# Side-chain swaps in a minibinder against a COG4 domain protein

The target was the conserved oligomeric Golgi complex subunit 4 (COG4) C-terminal domain-containing protein from Mesangiospermae.

Target sequence: MSNGFKKALNVGLEQLVGIVTHRIRAILDSVATVSYDLSEAEYAENEVNDPWVQRLLHAVETNTGWLQPLMTANKYDSFVHLVIDFIVKRLEVIMMQKRFSQLGGLQLDRDVSALVSHFSGMT

Starting minibinder sequence: MRRLILRIKKRLLKIFFKVLRQVKKSDDEEIKKRLEEVLKRRFRAFREEERELEEEEEEEEEEE

The predicted pose of the binder on its target:
């Protein structure tokens, strides 16, 4: 178990990013099944809680937080930058293929706001 | 981090432009106006942040 962590500490920044992105890939790919063609009932149900956003953010924190005390602030910021960049690029591709209702557009605004707010606070 | 956040916002604007094109076929004018206001707000904020970053980069080049 601990040997995997020591190896991660000794590898380059991009290899650490690869490990983290591999661990969260399933959650990212599951976003392809999330619908933004929403009815009023579906939009109201999502108003309080959007589960995929919270699952993604939780997974990101779980897979990045353990590295924060092990890196300099500058190195950790660079690492987080690369992870977020991967996530957003993948999300963009997924979202560009979706169909949106008007309420889906409002839901997207909500989800994006939560993502950007969290990512901005991680550094 | 400011450049990363700006790139993120630029990518998200592409998605919002796509949403607005799809939604123009809707009959609900109130929700359409809300979506248009979201897009306007995000676009204006993006352009302002882009300008600020460009000014900072020019200042850095002048210091060299």
């Amino acid at each position: 178990m601990s040997n995997g962590f020591k190896k991660a500490l000794n590898v380059g920044l991009e290899q650490l990013v690869g490990i983290v992105t591999h661990r969260i890939r399933a959650i990212l790919d599951s976003v392809a099944t999330v619908s933004y063609d929403l009815s009023e009932a579906e939009y109201a149900e999502n108003e309080v809680n959007d589960p995929w956003v919270q699952r993604l953010l939780h997974a990101v924190e779980t897979n990045t937080g353990w590295l924060q005390p092990l890196m300099t602030a500058n190195k950790y910021d660079s690492f987080v930058h690369l992870v977020i960049d991967f996530i957003v690029k993948r999300l963009e591709v997924i979202m560009m293929q979706k169909r949106f209702s008007q309420l889906g557009g409002l839901q997207l605004d909500r989800d994006v706001s939560a993502l950007v707010s969290h990512f901005s606070g991680m550094t | 981090m400011r450049r990363l956040i700006l790139r993120i916002k630029k990518r998200l604007l592409k998605i919002f432009f796509k949403v607005l094109r799809q939604v123009k076929k809707s009959d609900d004018e109130e929700i359409k106006k809300r979506l248009e206001e979201v897009l306007k707000r995000r676009f204006r904020a993006f352009r302002e942040e882009e300008r600020e970053l460009e000014e900072e980069e020019e200042e850095e080049e002048e210091e060299e």

All structures and outcomes were computed predictions, and none was measured in a laboratory.

## 1. K18L, Q22F, R41V

Here the binder swaps K18L, Q22F and R41V lowered predicted binding relative to the start, which remained the working design. They made polar sites in both helices hydrophobic, but neither sequence could be placed reliably on the target, so contacts offered no explanation.

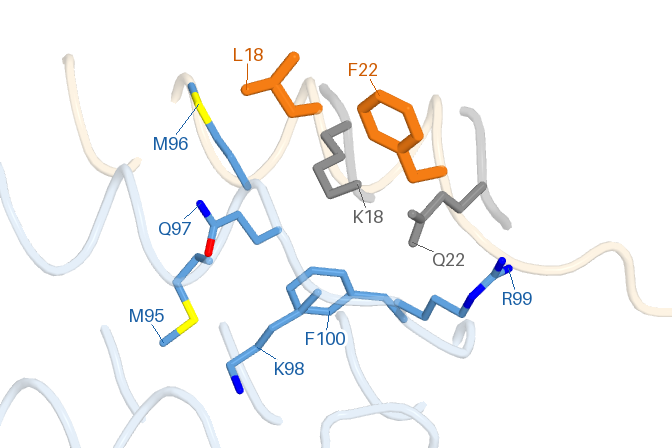
K18L and Q22F with target M95 to F100, with old side chains gray, new ones orange and target residues blue. Throughout, dashed lines are the polar contacts of just the one model drawn; the description keeps to bonds found in a majority of the models.

## 2. R11F, F16Y, R42M

The R11F, F16Y, R42M mutant was expected to bind less avidly than the working design. Each helix lost a positive charge and position 16 gained a hydroxyl, yet the binding mode stayed uncertain.

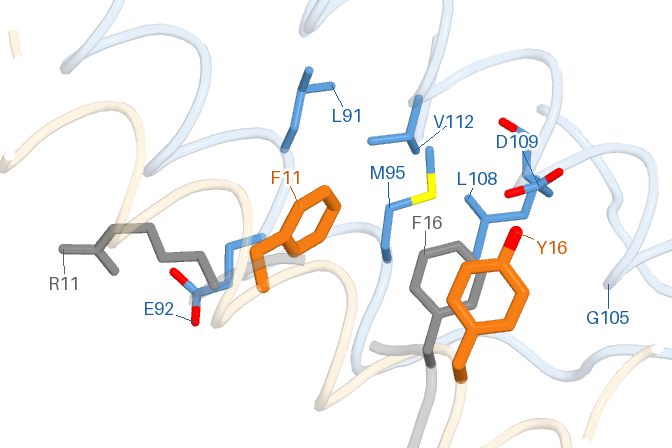
R11F and F16Y with target residues including E92, M95, L108 and D109.

## 3. M1N, K14L, K18W, V38K

In terms of predicted binding, M1N, K14L, K18W and V38K were a step backward. The first helix became more hydrophobic, and the N-terminus and second helix more polar, with no dependable interface to interpret.

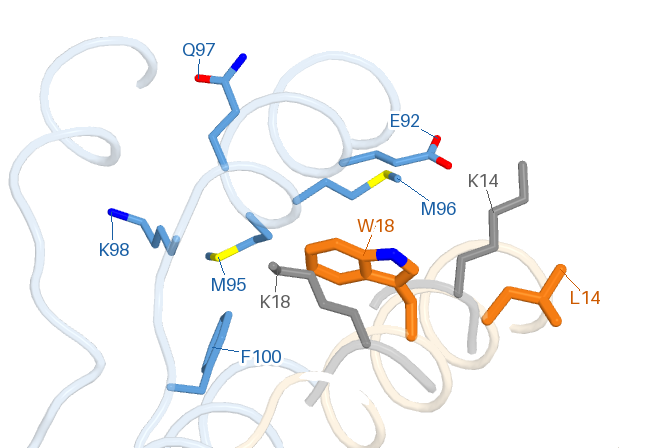
K18W and K14L with target residues including E92, M96 and F100.

## 4. L4I, K14R, D28E, R42E

Modeling suggested that, upon L4I, K14R, D28E and R42E, the binder lost affinity. Only R42E, a charge reversal in the second helix, was chemically drastic, but the loss could not be traced to any one swap or contact.

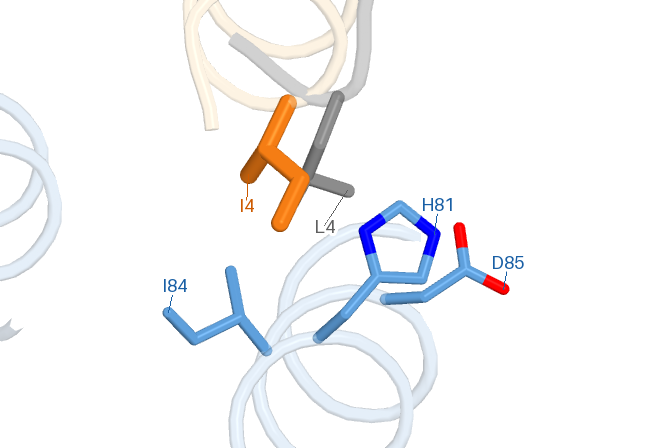
L4I with target H81, I84 and D85.

## 5. K9G, V19A, R34Q, R42H

Taken as a whole, the K9G, V19A, R34Q, R42H mutant was predicted to bind less tightly. Glycine may have loosened the first helix, although the complex was too uncertain to say. The starting sequence was kept.

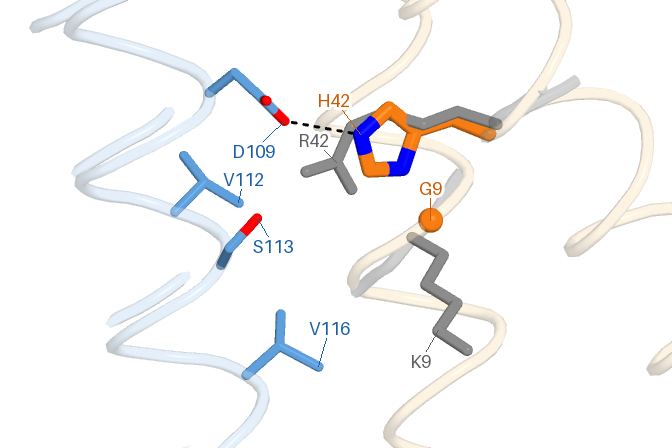
R42H and K9G with target D109, V112, S113 and V116.

## 6. V23T, V38I, R42Y

Here V23T, V38I and R42Y greatly raised predicted binding, and the mutant became the working design. The binder now took a well-defined position. Its T23, in the first helix, lay against target S101 and Q102, while in the second helix I38 rested on target D109 and Y42 hydrogen-bonded to it. Threonine's hydroxyl plausibly suited its polar neighbors, and tyrosine offered the aspartate a donor, but no swap could be credited alone.

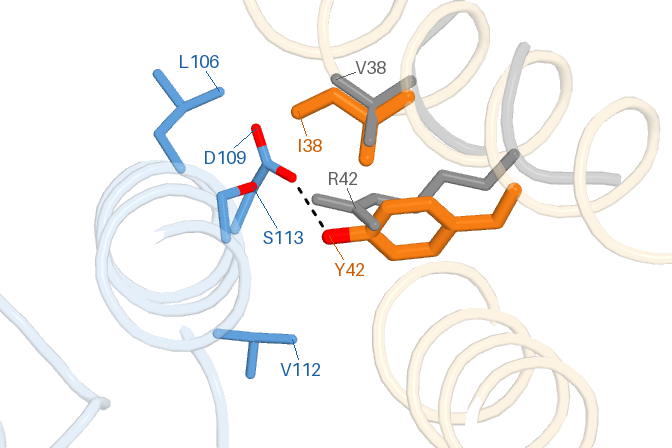
R42Y and V38I with target L106, D109, V112 and S113.

## 7. M1Y, F16L, K32Q

The M1Y, F16L, K32Q mutant was expected to bind far less avidly than the working design. Binder M1 had touched target H81 and T123, F16 had covered target G105, L108 and D109, and K32 had grazed target Q102. The mutant no longer docked convincingly, perhaps because leucine could not replace the broad ring at position 16.

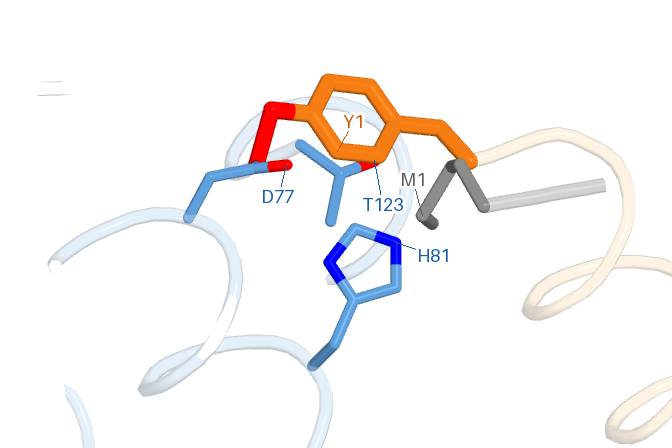
M1Y with target D77, H81 and T123.

## 8. K14Q, I31R, L35F

For predicted binding, K14Q, I31R and L35F were a large step backward, leaving no reliable placement. Glutamine lacked the charge behind the salt bridge from binder K14 to target E92. In the second helix, I31 and L35 had both nestled against target Q102 and L106, a partly nonpolar patch that may have resisted a charge or a bulkier ring.

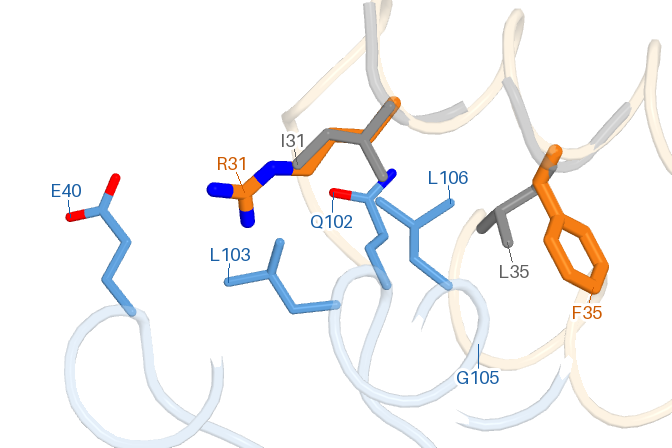
I31R and L35F laid onto the earlier design's pose, with target E40, Q102, L103, G105 and L106.

## 9. M1T, K14H, I31H, R34Y

Modeling suggested that, upon M1T, K14H, I31H and R34Y, the binder lost much of its affinity. Its position again became uncertain. Histidine, being mostly neutral, was probably a poor partner for target E92, while the swaps at binder I31 and R34 replaced side chains that had leaned on target L106.

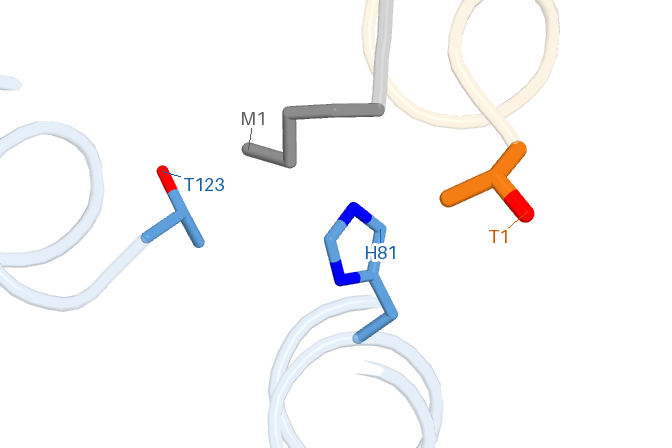
M1T laid onto the earlier design's pose, with target H81 and T123.

## 10. K14R, K18M, E49A

Taken together, K14R, K18M and E49A were predicted to tighten binding greatly, and all were carried forward. Binder R14 kept the salt bridge to target E92 but no longer touched target M96. Binder M18 gave up lysine's hydrogen bonds to the target backbone and stayed against target M96 and F100, nonpolar residues that probably preferred an uncharged neighbor. Position 49 made no persistent contact before or after. Elsewhere, binder M1, L4 and I8 newly reached target D77, L82 and I84, respectively, while M1 left target T123 and L4 left target I84.

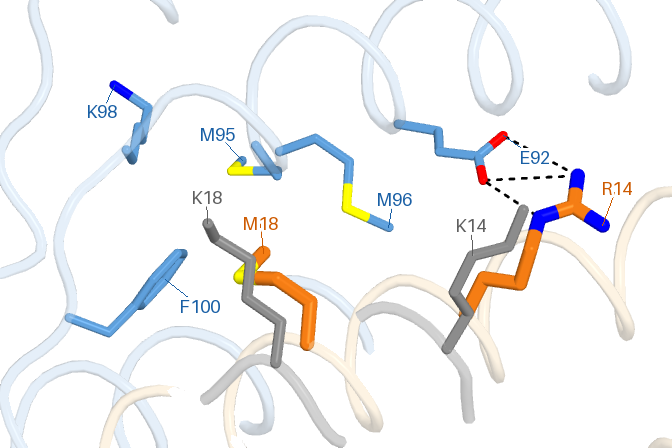
K18M and K14R with target E92, M95, M96, K98 and F100.

## 11. M1T, D28N, Y42K

Here M1T, D28N and Y42K lowered predicted binding. The shorter T1 kept target H81 but lost target D77 and S78, while loop residue N28 preserved a backbone hydrogen bond to target Q102. Binder K42 traded tyrosine's hydrogen bond to target D109 for a salt bridge and lost target V112. With binder L4 and I8 also shedding contacts, the new charge pair apparently did not repay the lost packing.

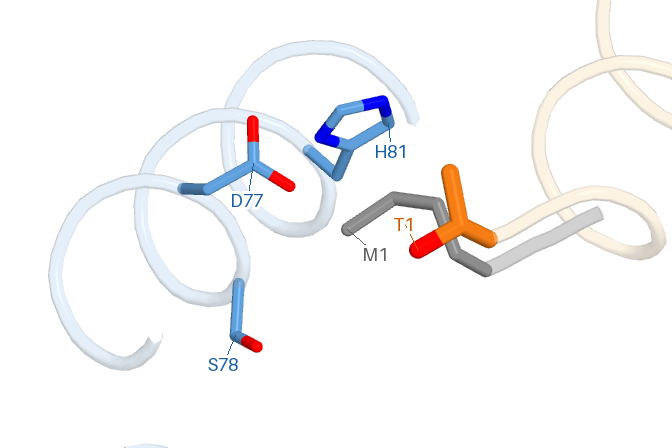
M1T with target D77, S78 and H81.

## 12. R11F, T23H, Y42K

The R11F, T23H, Y42K mutant was expected to bind far less avidly. In the first helix, R11 had lain along target V88 and K89 and formed a salt bridge with target E92; F11 instead touched target E92, M95 and M96. Binder H23 gained a hydrogen bond to the target's F100 backbone, and K42 bonded to target D109 and S113 but again lost V112. The losses seemingly outweighed both these bonds and the removal of a like charge near target K89.

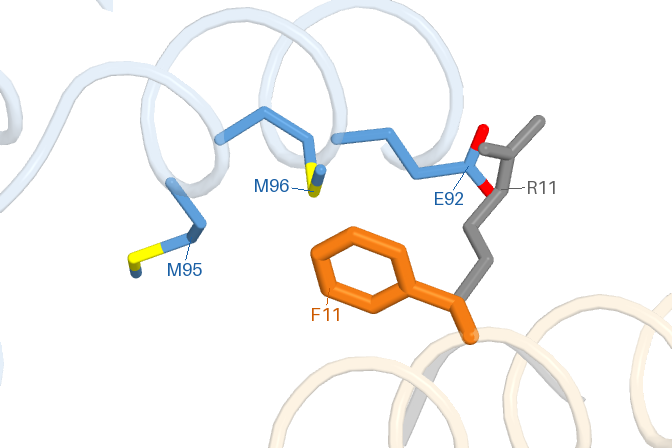
R11F with target E92, M95 and M96, the old binder laid onto the new pose.

## 13. M1D, R7Y, L35F

In terms of computed binding, M1D, R7Y and L35F were a major setback, and no trustworthy complex emerged. R7Y removed the first-helix charge that had paired with target D85, and M1D put an acid where methionine had met target D77. L35F had now appeared in two large losses, suggesting crowding near target G105, though it was never tested alone.

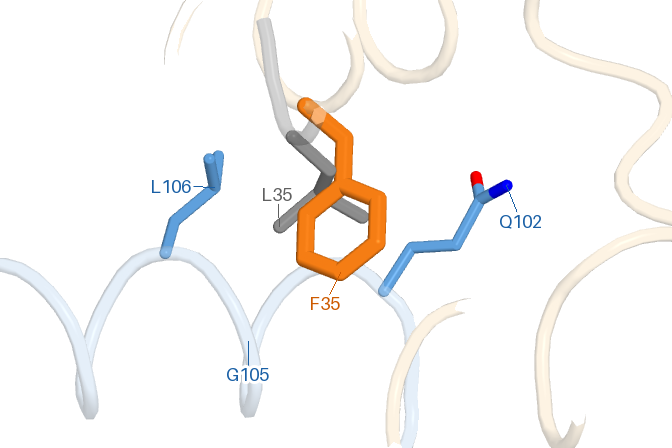
L35F with target Q102, G105 and L106.

## 14. L4N, I15F, F16M, I31V

Modeling suggested that, upon L4N, I15F, F16M and I31V, affinity fell sharply. Each swap altered a packing side chain: L4 had met target L82, I15 target E92, F16 target L108 and V112, and I31 target L103 and L106. The fit was probably spoiled, but the mutant's placement was too doubtful to show where.

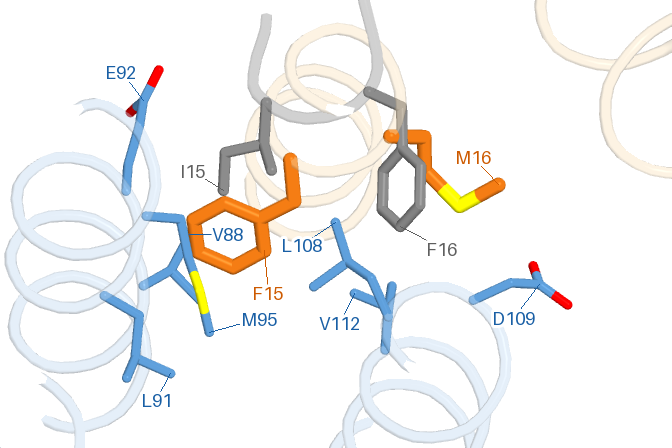
I15F and F16M with target residues including E92, M95, L108 and V112.

## 15. I8M, K25D, S26Q, K32Q

Taken as a whole, the I8M, K25D, S26Q, K32Q mutant was predicted to bind more tightly and became the working design. Loop residue S26 had simply touched target Q102, whereas the longer Q26 hydrogen-bonded to the backbone of target F100 and Q102. Binder Q32 turned a glancing contact with target Q102 into a hydrogen bond. These amides offered the likeliest explanation, since D25 made no lasting contact and M8 kept target V88 while losing target I84 and D85. K32Q had also accompanied the loss in mutant 7, so it was no guarantee of improvement.

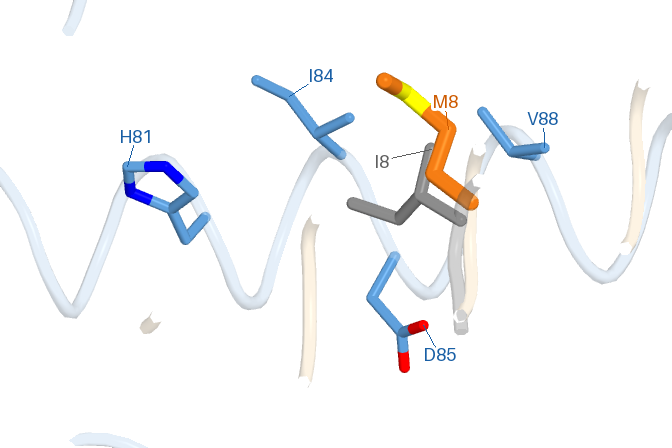
I8M with target H81, I84, D85 and V88.

## 16. L4M, D28S, I31Y

Here L4M, D28S and I31Y kept predicted binding about steady and were not retained. Binder M4 held target H81 and L82 but lost D85. Binder S28 preserved the hydrogen bond to target Q102, as expected of a backbone contact. Y31 exchanged packing against target L106 for contact and a hydrogen bond with target E40, so gains and losses may have canceled.

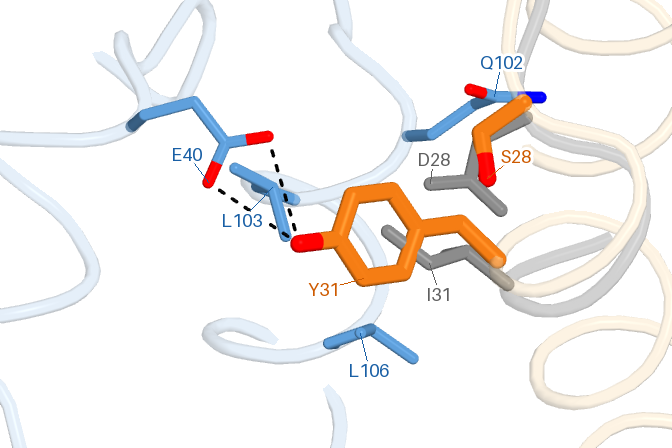
I31Y and D28S with target E40, Q102, L103 and L106.

## The final design and the target's preferences

The best design was mutant 15, which also carried the swaps of mutants 6 and 10 and was predicted to bind far better than the start.

Final sequence: MRRLILRMKKRLLRIFFMVLRQTKDQDDEEIQKRLEEILKRYFRAFREAERELEEEEEEEEEEE

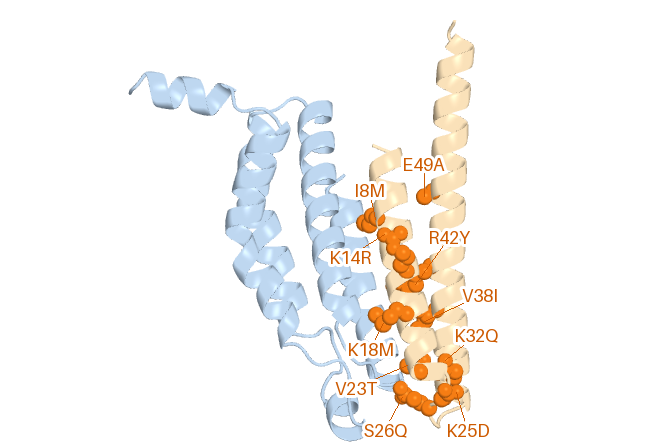
The final complex, with the target pale blue, the binder pale orange and side chains that differ from the start as orange spheres.

The predictions favored positive binder side chains facing the target's acids: R7 at D85, R11 and R14 at E92, and R41 at D109. They also favored nonpolar packing, with binder M1 and L4 near target H81, F16 over target L108 and V112, M18 against target M96 and F100, I31 and L35 beside target L106, and I38 against target D109. Around target F100 to Q102, the preferred binder residues were neutral and polar: Q22, T23, Q26 and Q32. At binder position 42, tyrosine combined hydrogen bonding with packing.

The predictions argued against removing the charge at binder positions 7, 11 or 14, replacing M1 or F16, and placing phenylalanine at 35 or lysine at 42. Position 31 accepted tyrosine, whereas arginine, histidine and valine appeared only in large losses. Because every mutant combined several swaps, each of these preferences remained an inference.